# Tuning a nanobody against a DUF433 protein

The target was a DUF433 domain-containing protein from Cyanophyceae, and the binder was a nanobody. All structures and outcomes here came from computational prediction and may not reflect real binding.

Target sequence: MAIAHPDITHNLDTKMSLTLVNEPIPLVTDANGVVRVSKTRVTLDTIVTAFLEGATAEEIVEQYPSLQLSDVYSIIGYYLRHKAEVDTYLLERQHRATEVRQEAERRFSPEGIRDRLLARRDRELGQNTI

Starting nanobody: QVQLVESGGGLVQAGGSLRLSCAASGSVSNLKIMGWYRQAPGKQRDFLAVISSSGATVYADSVKGRFTISRDNAKNTAYLQMNSLKVEDTAVYYCAANPGLTFEFDYWGQGTQVTVSS

Folding the sequences together gives this model.
């Protein structure tokens, strides 16, 4: 008995002893709501756009050397599991950017500048008339 | 090469409804986003709605609650259901599509007229 062998349960546990850990997705959200790869300035937008254009994770790392290959694969996997949620995030960012650009163009276009000048003149005319 | 064809436009009274369709043909295997825009005479083209192949949607505030975008990926067709139409909705309506998730659309339809009368 004592001379037989190592505990078979212990040997089976050792052979089957890959400990699976929860690894966080390497993404962080900044104070402005922009999602970036952890410890880098590279956005989720950059990774997903490149992936959808057919780039491999290896090609993405070659273009953005601050990235770790394992992080890029993890993020692609996250996207594939959460397409609707990530698509919504990306589309709303594009919509918000378009609205900001259009507001700036309206405000500082020749027409927008003229409207602001007319409003100031009308205020001055009202004050002077009285 | 992708071709987009809009249909379903026409004349409708205020308060009425229309459903626009946009059928994509050609190299359509990878249209990630489809969308609708409109342009009234003398105005810039306005964004209305987009839908991704995963079903994610974004609407312009001006049409939220009245317009609904949907798509049939098997038919490569997008739809715009327009309810509670107003005279201000009178415009040419354009379908747009792109292989990537970007509002920089590569493909545009020729447009369909929607006229809302009081």
């Amino acid at each position: 008995m004592a001379i037989a062998h190592p505990d078979i349960t212990h040997n089976l546990d050792t052979k089957m002893s890959l400990t699976l850990v929860n690894e966080p997705i390497p993404l962080v959200t900044d104070a402005n709501g922009v999602v970036r790869v952890s410890k880098t300035r590279v956005t989720l937008d950059t990774i997903v756009t490149a992936f959808l254009e057919g780039a491999t994770a290896e090609e993405i790392v070659e273009q953005y050397p601050s990235l770790q290959l394992s992080d890029v694969y993890s993020i692609i996997g996250y996207y594939l599991r959460h397409k609707a949620e990530v698509d919504t995030y990306l589309l709303e960012r594009q919509h918000r950017a378009t609205e900001v650009r259009q507001e700036a163009e309206r405000r500082f276009s020749p027409e927008g500048i003229r409207d602001r000048l007319l409003a100031r003149r009308d205020r001055e005319l009202g004050q002077n008339t009285i | 090469q992708v071709q987009l064809v809009e249909s379903g436009g026409g004349l409708v009274q205020a308060g009425g409804s229309l459903r626009l369709s946009c059928a994509a043909s050609g190299s359509v295997s990878n249209l990630k986003i489809m969308g609708w825009y409109r342009q009234a005479p003398g105005k810039q083209r306005d964004f209305l709605a987009v839908i991704s192949s995963s079903g994610a949607t974004v609407y312009a505030d001006s049409v939220k609650g009245r317009f609904t975008i949907s798509r049939d990926n098997a038919k490569n067709t997008a739809y715009l259901q327009m309810n509670s139409l107003k005279v201000e909705d009178t415009a040419v309506y354009y379908c747009a599509a792109n292989p990537g998730l970007t509002f920089e659309f590569d493909y545009w339809g020729q447009g369909t007229q929607v006229t809302v009368s009081s």

Numbering runs sequentially along each chain and follows no antibody scheme.

The nanobody started out against a helical face of the target. Its Ile33 (CDR1) and Val50 (CDR2) met target Leu91. Also in CDR2, Ser52 and Ser54 hydrogen-bonded to target Asp87, Ala56 lay against Asp87 and Thr88, and Val58 covered Leu91, Glu92 and His95. In CDR3, Leu101 touched target Leu52 and Asp87, Phe103 touched Gln94 and His95, and both made backbone hydrogen bonds to Gln94. Framework Phe47 also reached target His95.

Each variant mutated the nanobody's parent sequence, the best design up to that point, and was compared with it.

## 1. Phe103 to Asp

Changing Phe103 to Asp in CDR3 was predicted to diminish binding sharply. The ring had rested against target Gln94 and His95, whereas the variant could not be placed reliably. A short, charged side chain is probably a poor substitute for that nonpolar cover. Phe103 stayed.

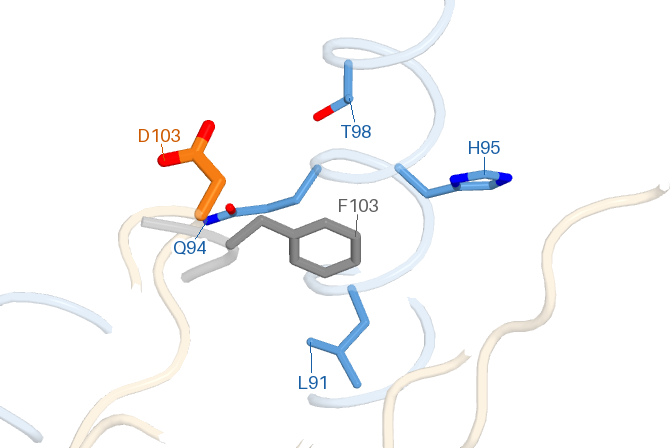
Phe103 to Asp, overlaid on the parent's pose, with the old side chain in gray, the new one in orange and target Leu91, Gln94, His95 and Thr98 in blue. These views use one predicted model apiece and draw its polar contacts as dashes; the text follows the consensus of the predictions, so the two can differ.

## 2. Leu101 to Phe

Leu101 to Phe, also in CDR3, gave a better predicted binder. The ring kept leucine's contacts with target Leu52 and Asp87 and extended to Leu90 and Leu91. Filling more of this hydrophobic patch apparently outweighed losing the backbone bond to target Gln94 and Ser54's contact with target Ala84. This variant became the parent sequence.

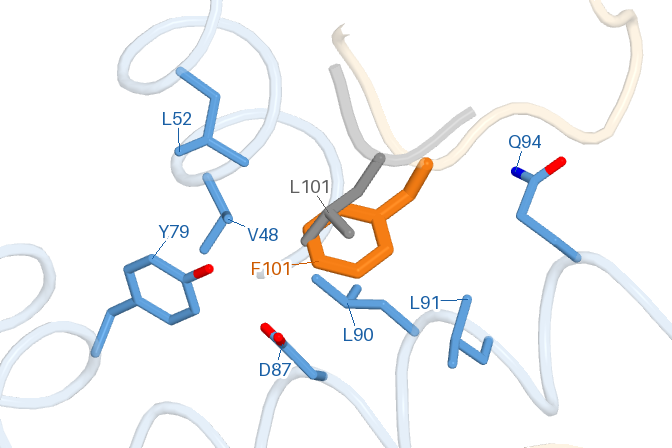
Leu101 to Phe among target residues including Leu52, Asp87, Leu90 and Leu91.

## 3. Lys32 to Ile, Ser54 to Lys, Thr102 to Leu, Phe103 to Lys

With Lys32 to Ile, Ser54 to Lys, Thr102 to Leu and Phe103 to Lys together, the modelled interface deteriorated severely, leaving no trustworthy placement. In the parent, Lys32 lay against target Leu52, Ser54 bonded to Asp87 beside Lys83, Thr102 grazed Gln94, and Phe103 covered Leu91, Gln94 and His95. New positive charges near target Lys83 and Leu91 are plausible culprits, but no mutation was isolated. All were discarded.

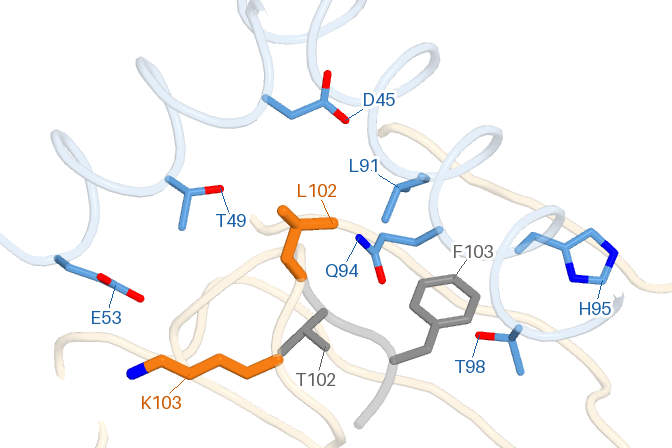
Phe103 to Lys and Thr102 to Leu, overlaid on the parent's pose, near target Leu91, Gln94, His95 and Thr98.

## 4. Ile33 to Leu, Gly100 to Arg, Phe103 to Leu, Glu104 to Asn

Combining Ile33 to Leu, Gly100 to Arg, Phe103 to Leu and Glu104 to Asn was predicted to boost binding. Leu33 settled against target Leu91, which isoleucine had only brushed in the parent. Leu103 gave up Leu91 but held target Gln94 and His95, and Phe101 regained the backbone bond to Gln94. Arg100 made a faint new contact with target Glu53, while Asn104, like the glutamate before it, just skimmed target Arg101. The credit could not be divided, and all four mutations were carried forward.

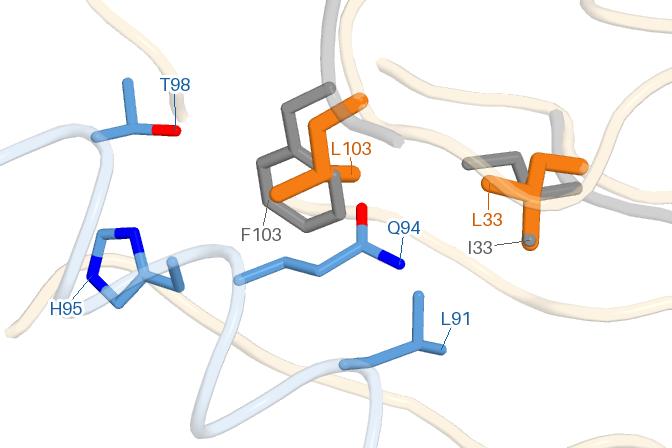
Phe103 to Leu and Ile33 to Leu with target Leu91, Gln94, His95 and Thr98.

## 5. Val50 to Phe, Val58 to His, Phe101 to Arg, Thr102 to Ser

The set of Val50 to Phe, Val58 to His, Phe101 to Arg and Thr102 to Ser was computed to be highly unfavorable, and no dependable complex emerged. Both valines and Phe101 had surrounded target Leu91, while Thr102 was marginal. Bulkier replacements for the valines may have crowded the helix, and arginine likely suited the target's leucine patch poorly, though these effects were not separable. The parent sequence stood.

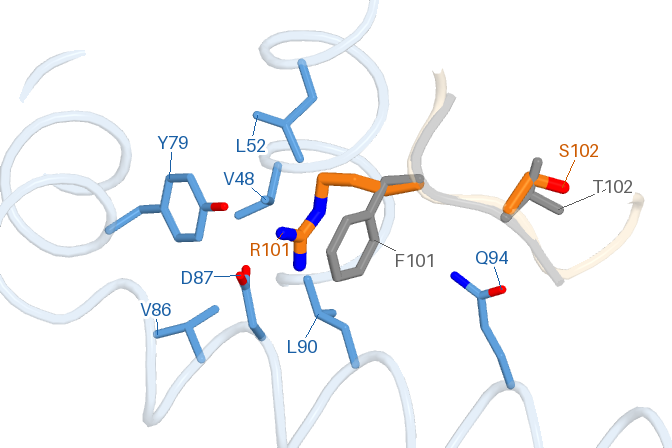
Phe101 to Arg and Thr102 to Ser, overlaid on the parent's pose, with target residues including Leu52, Asp87, Leu90 and Gln94.

## 6. Ala56 to Gly

When Ala56 became Gly in CDR2, the modelled interface improved. Alanine had pressed against target Ala84, Asp87 and Thr88, whereas glycine only skimmed these and Leu91. Neighboring Thr57 gained a backbone hydrogen bond to target Thr88, and Leu103 reached Leu91, although Ser54 lost its bond to Asp87. Removing the methyl group may have let the loop settle more comfortably along the helix. Gly56 joined the parent sequence.

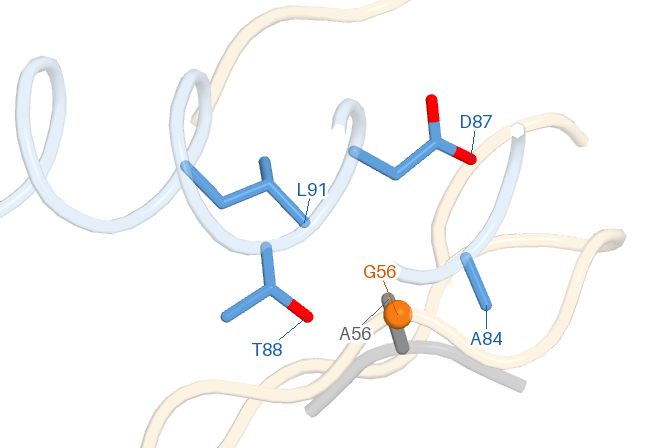
Ala56 to Gly beside target Ala84, Asp87, Thr88 and Leu91.

## 7. Leu103 to Ile

Leu103 to Ile left predicted binding about the same. Isoleucine lost touch with target Leu91 but retained the contacts with Gln94 and His95, including the backbone bond. This position seemed to need nonpolar bulk more than one exact shape. Leucine was kept.

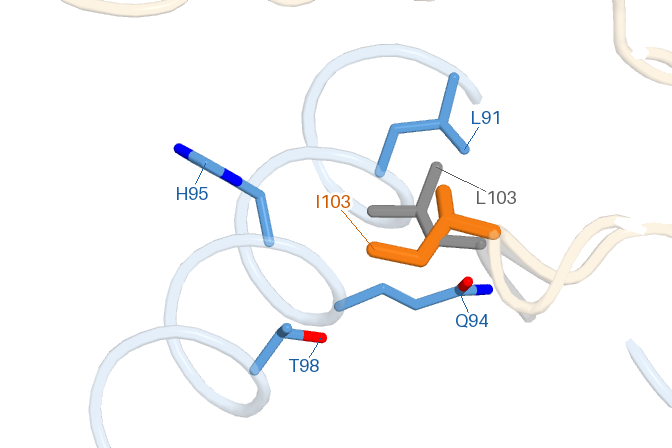
Leu103 to Ile next to target Leu91, Gln94, His95 and Thr98.

## 8. Pro99 to His

Swapping Pro99 for His in CDR3 was computed to be roughly neutral. Neither residue made lasting contact with the target, which probably explains the indifference. The parent sequence was unchanged.

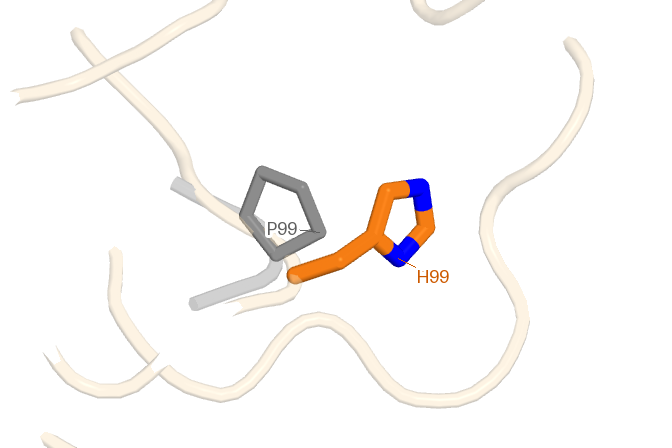
Pro99 to His, with no target residue near enough to draw.

## 9. Thr57 to Phe

Thr57 to Phe in CDR2 produced a comparable predicted binder. The bond to target Thr88 survived, as it could for a main-chain interaction, and the ring added no contact. Elsewhere, nanobody Lys64 came near the similarly charged target Arg96, with no evident net cost. Threonine remained.

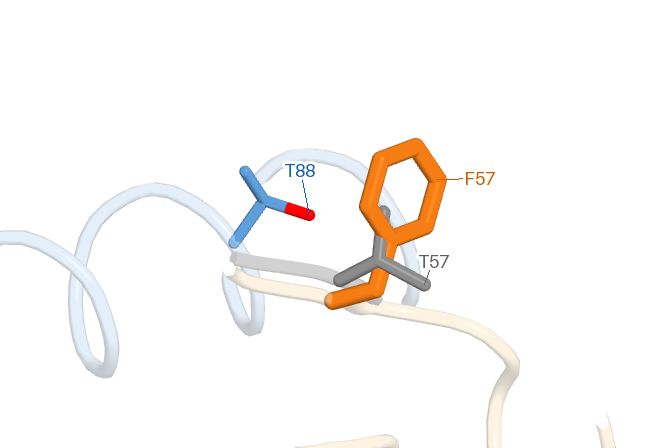
Thr57 to Phe alongside target Thr88.

## 10. Ser54 to Gly, Gly56 to Ala, Thr57 to Ala, Asn104 to Asp

Together, Ser54 to Gly, Gly56 to Ala, Thr57 to Ala and Asn104 to Asp were predicted to diminish binding. The nanobody shifted: position 54 left target Lys83, position 57 lost its bond to Thr88, and Leu103 let go of Leu91. Ala56 leaned on target Asp87, while position 104 had no persistent contact before or after. Restoring alanine at 56 reversed an earlier gain and may have contributed, but the others could have too. None was adopted.

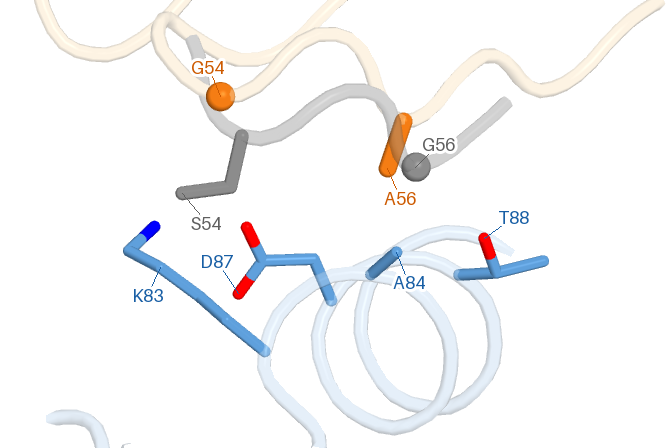
Gly56 to Ala and Ser54 to Gly facing target Lys83, Ala84, Asp87 and Thr88.

## 11. Thr57 to Val

After Thr57 to Val, the modelled interface held steady. Valine has threonine's shape without its hydroxyl, and the backbone bond to target Thr88 persisted, suggesting that the hydroxyl mattered little. The parent sequence kept Thr57.

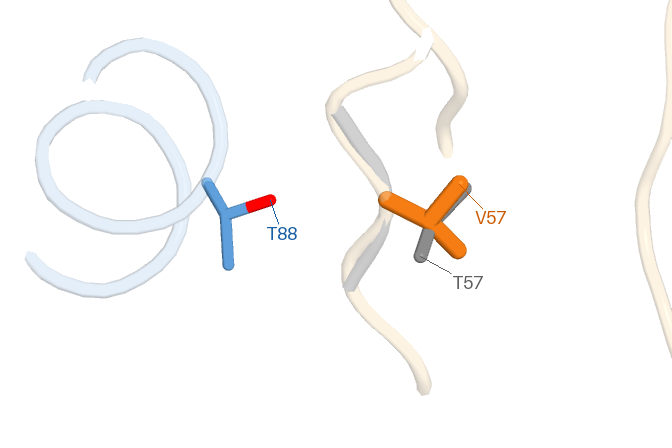
Thr57 to Val near target Thr88.

## 12. Leu33 to Phe

Leu33 to Phe in CDR1 made a much poorer predicted binder. The ring still met target Leu91, but Phe101 lost that contact and Lys32 lost target Leu52. Phenylalanine was probably too bulky here and displaced its neighbors. The mutation was dropped.

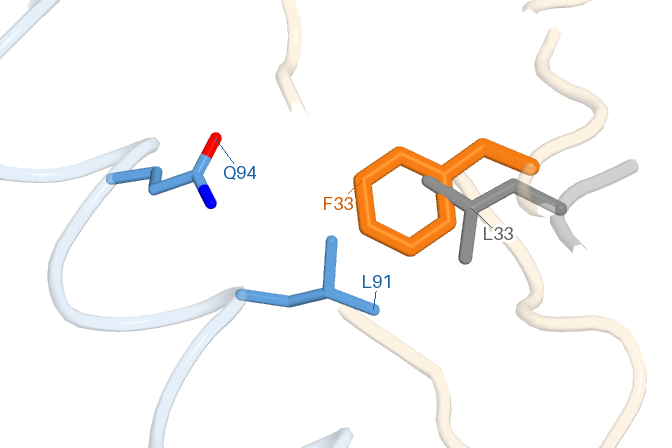
Leu33 to Phe with target Leu91 and Gln94.

## 13. Leu33 to Ser

Leu33 to Ser was computed to be unfavorable. The small, polar serine no longer held target Leu91, presumably leaving a gap where leucine had provided hydrophobic contact. Leu33 stayed in place.

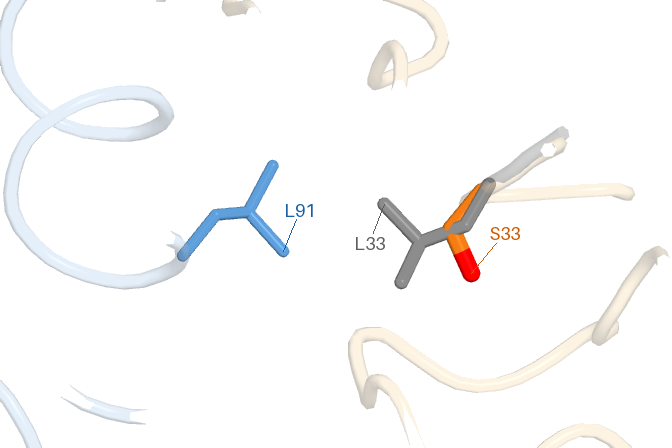
Leu33 to Ser opposite target Leu91.

## 14. Leu33 to Met

The modelled interface deteriorated with Leu33 to Met. Methionine still reached target Leu91, but Val50 and Leu103 both lost it. Hydrophobicity alone was apparently insufficient, and leucine's compact, branched shape may have fitted better among these neighbors. The parent sequence was retained.

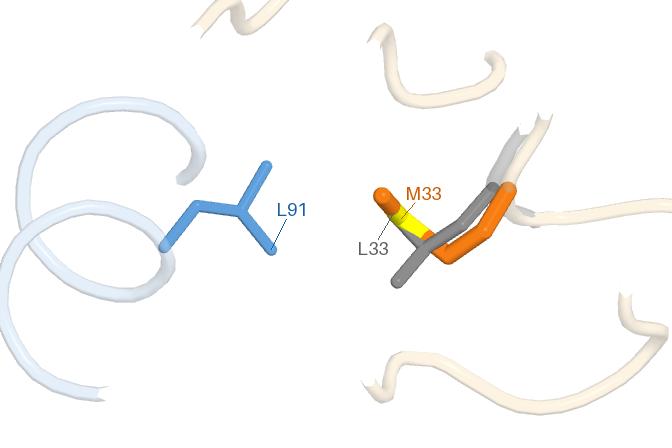
Leu33 to Met beside target Leu91.

## 15. Gly56 to Pro

Gly56 to Pro was predicted to diminish binding. Proline pressed on target Ala84 and Asp87 where glycine had only brushed them. Ser52 lost its contact and hydrogen bond with Asp87, and Lys32 lost target Leu52, while a new bond joined framework Gln44 to target Arg106. As with alanine, extra bulk probably hindered the loop's fit, and proline's rigidity may have added strain. Glycine was kept.

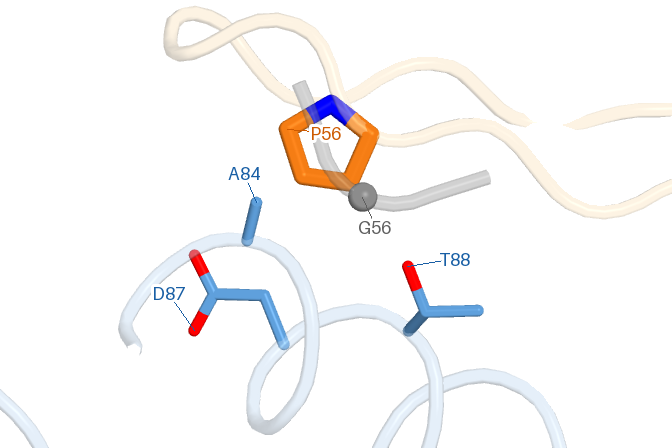
Gly56 to Pro against target Ala84, Asp87 and Thr88.

## What this target wants

The best design was variant 6, a far better predicted binder than the start, with a confidently modelled interface. It carried Leu33, Gly56, Arg100, Phe101, Leu103 and Asn104.

Final nanobody: QVQLVESGGGLVQAGGSLRLSCAASGSVSNLKLMGWYRQAPGKQRDFLAVISSSGGTVYADSVKGRFTISRDNAKNTAYLQMNSLKVEDTAVYYCAANPRFTLNFDYWGQGTQVTVSS

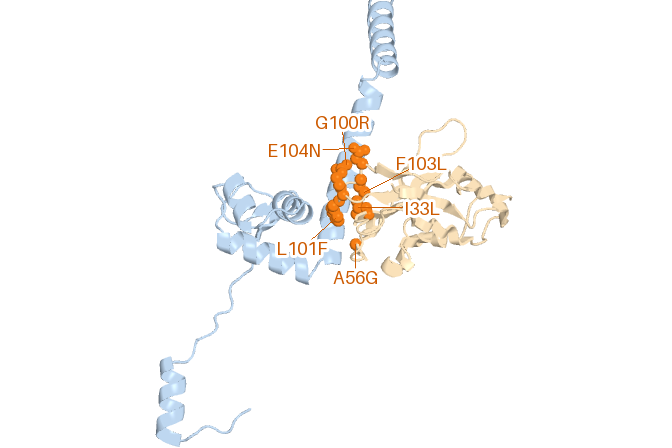
The final complex, with the target in pale blue, the nanobody in pale orange and side chains that differ from the start as orange spheres.

The predictions favored a close-fitting hydrophobic cluster around target Leu91, formed by nanobody residues 33, 50, 58, 101 and 103. Position 101 preferred phenylalanine to leucine, with the ring spanning target Leu52, Leu90 and Leu91. Position 33 suited leucine over phenylalanine, methionine or serine. Position 103 accepted leucine, isoleucine or phenylalanine against target Gln94 and His95. The valines at 50 and 58 were never changed alone, so their preferences remained uncertain.

Around that cluster, the favored design had hydrogen bonds from Ser52 to target Asp87, from the backbone at 57 to Thr88, and from the backbone at 101 and 103 to Gln94. Glycine was preferred at 56, while 57 and 99 tolerated the single substitutions tried.

The predictions argued against aspartate at 103, an aromatic ring at 33 and added bulk at 56. Positive charges at 101 or 103 also looked risky, though they appeared only alongside other mutations.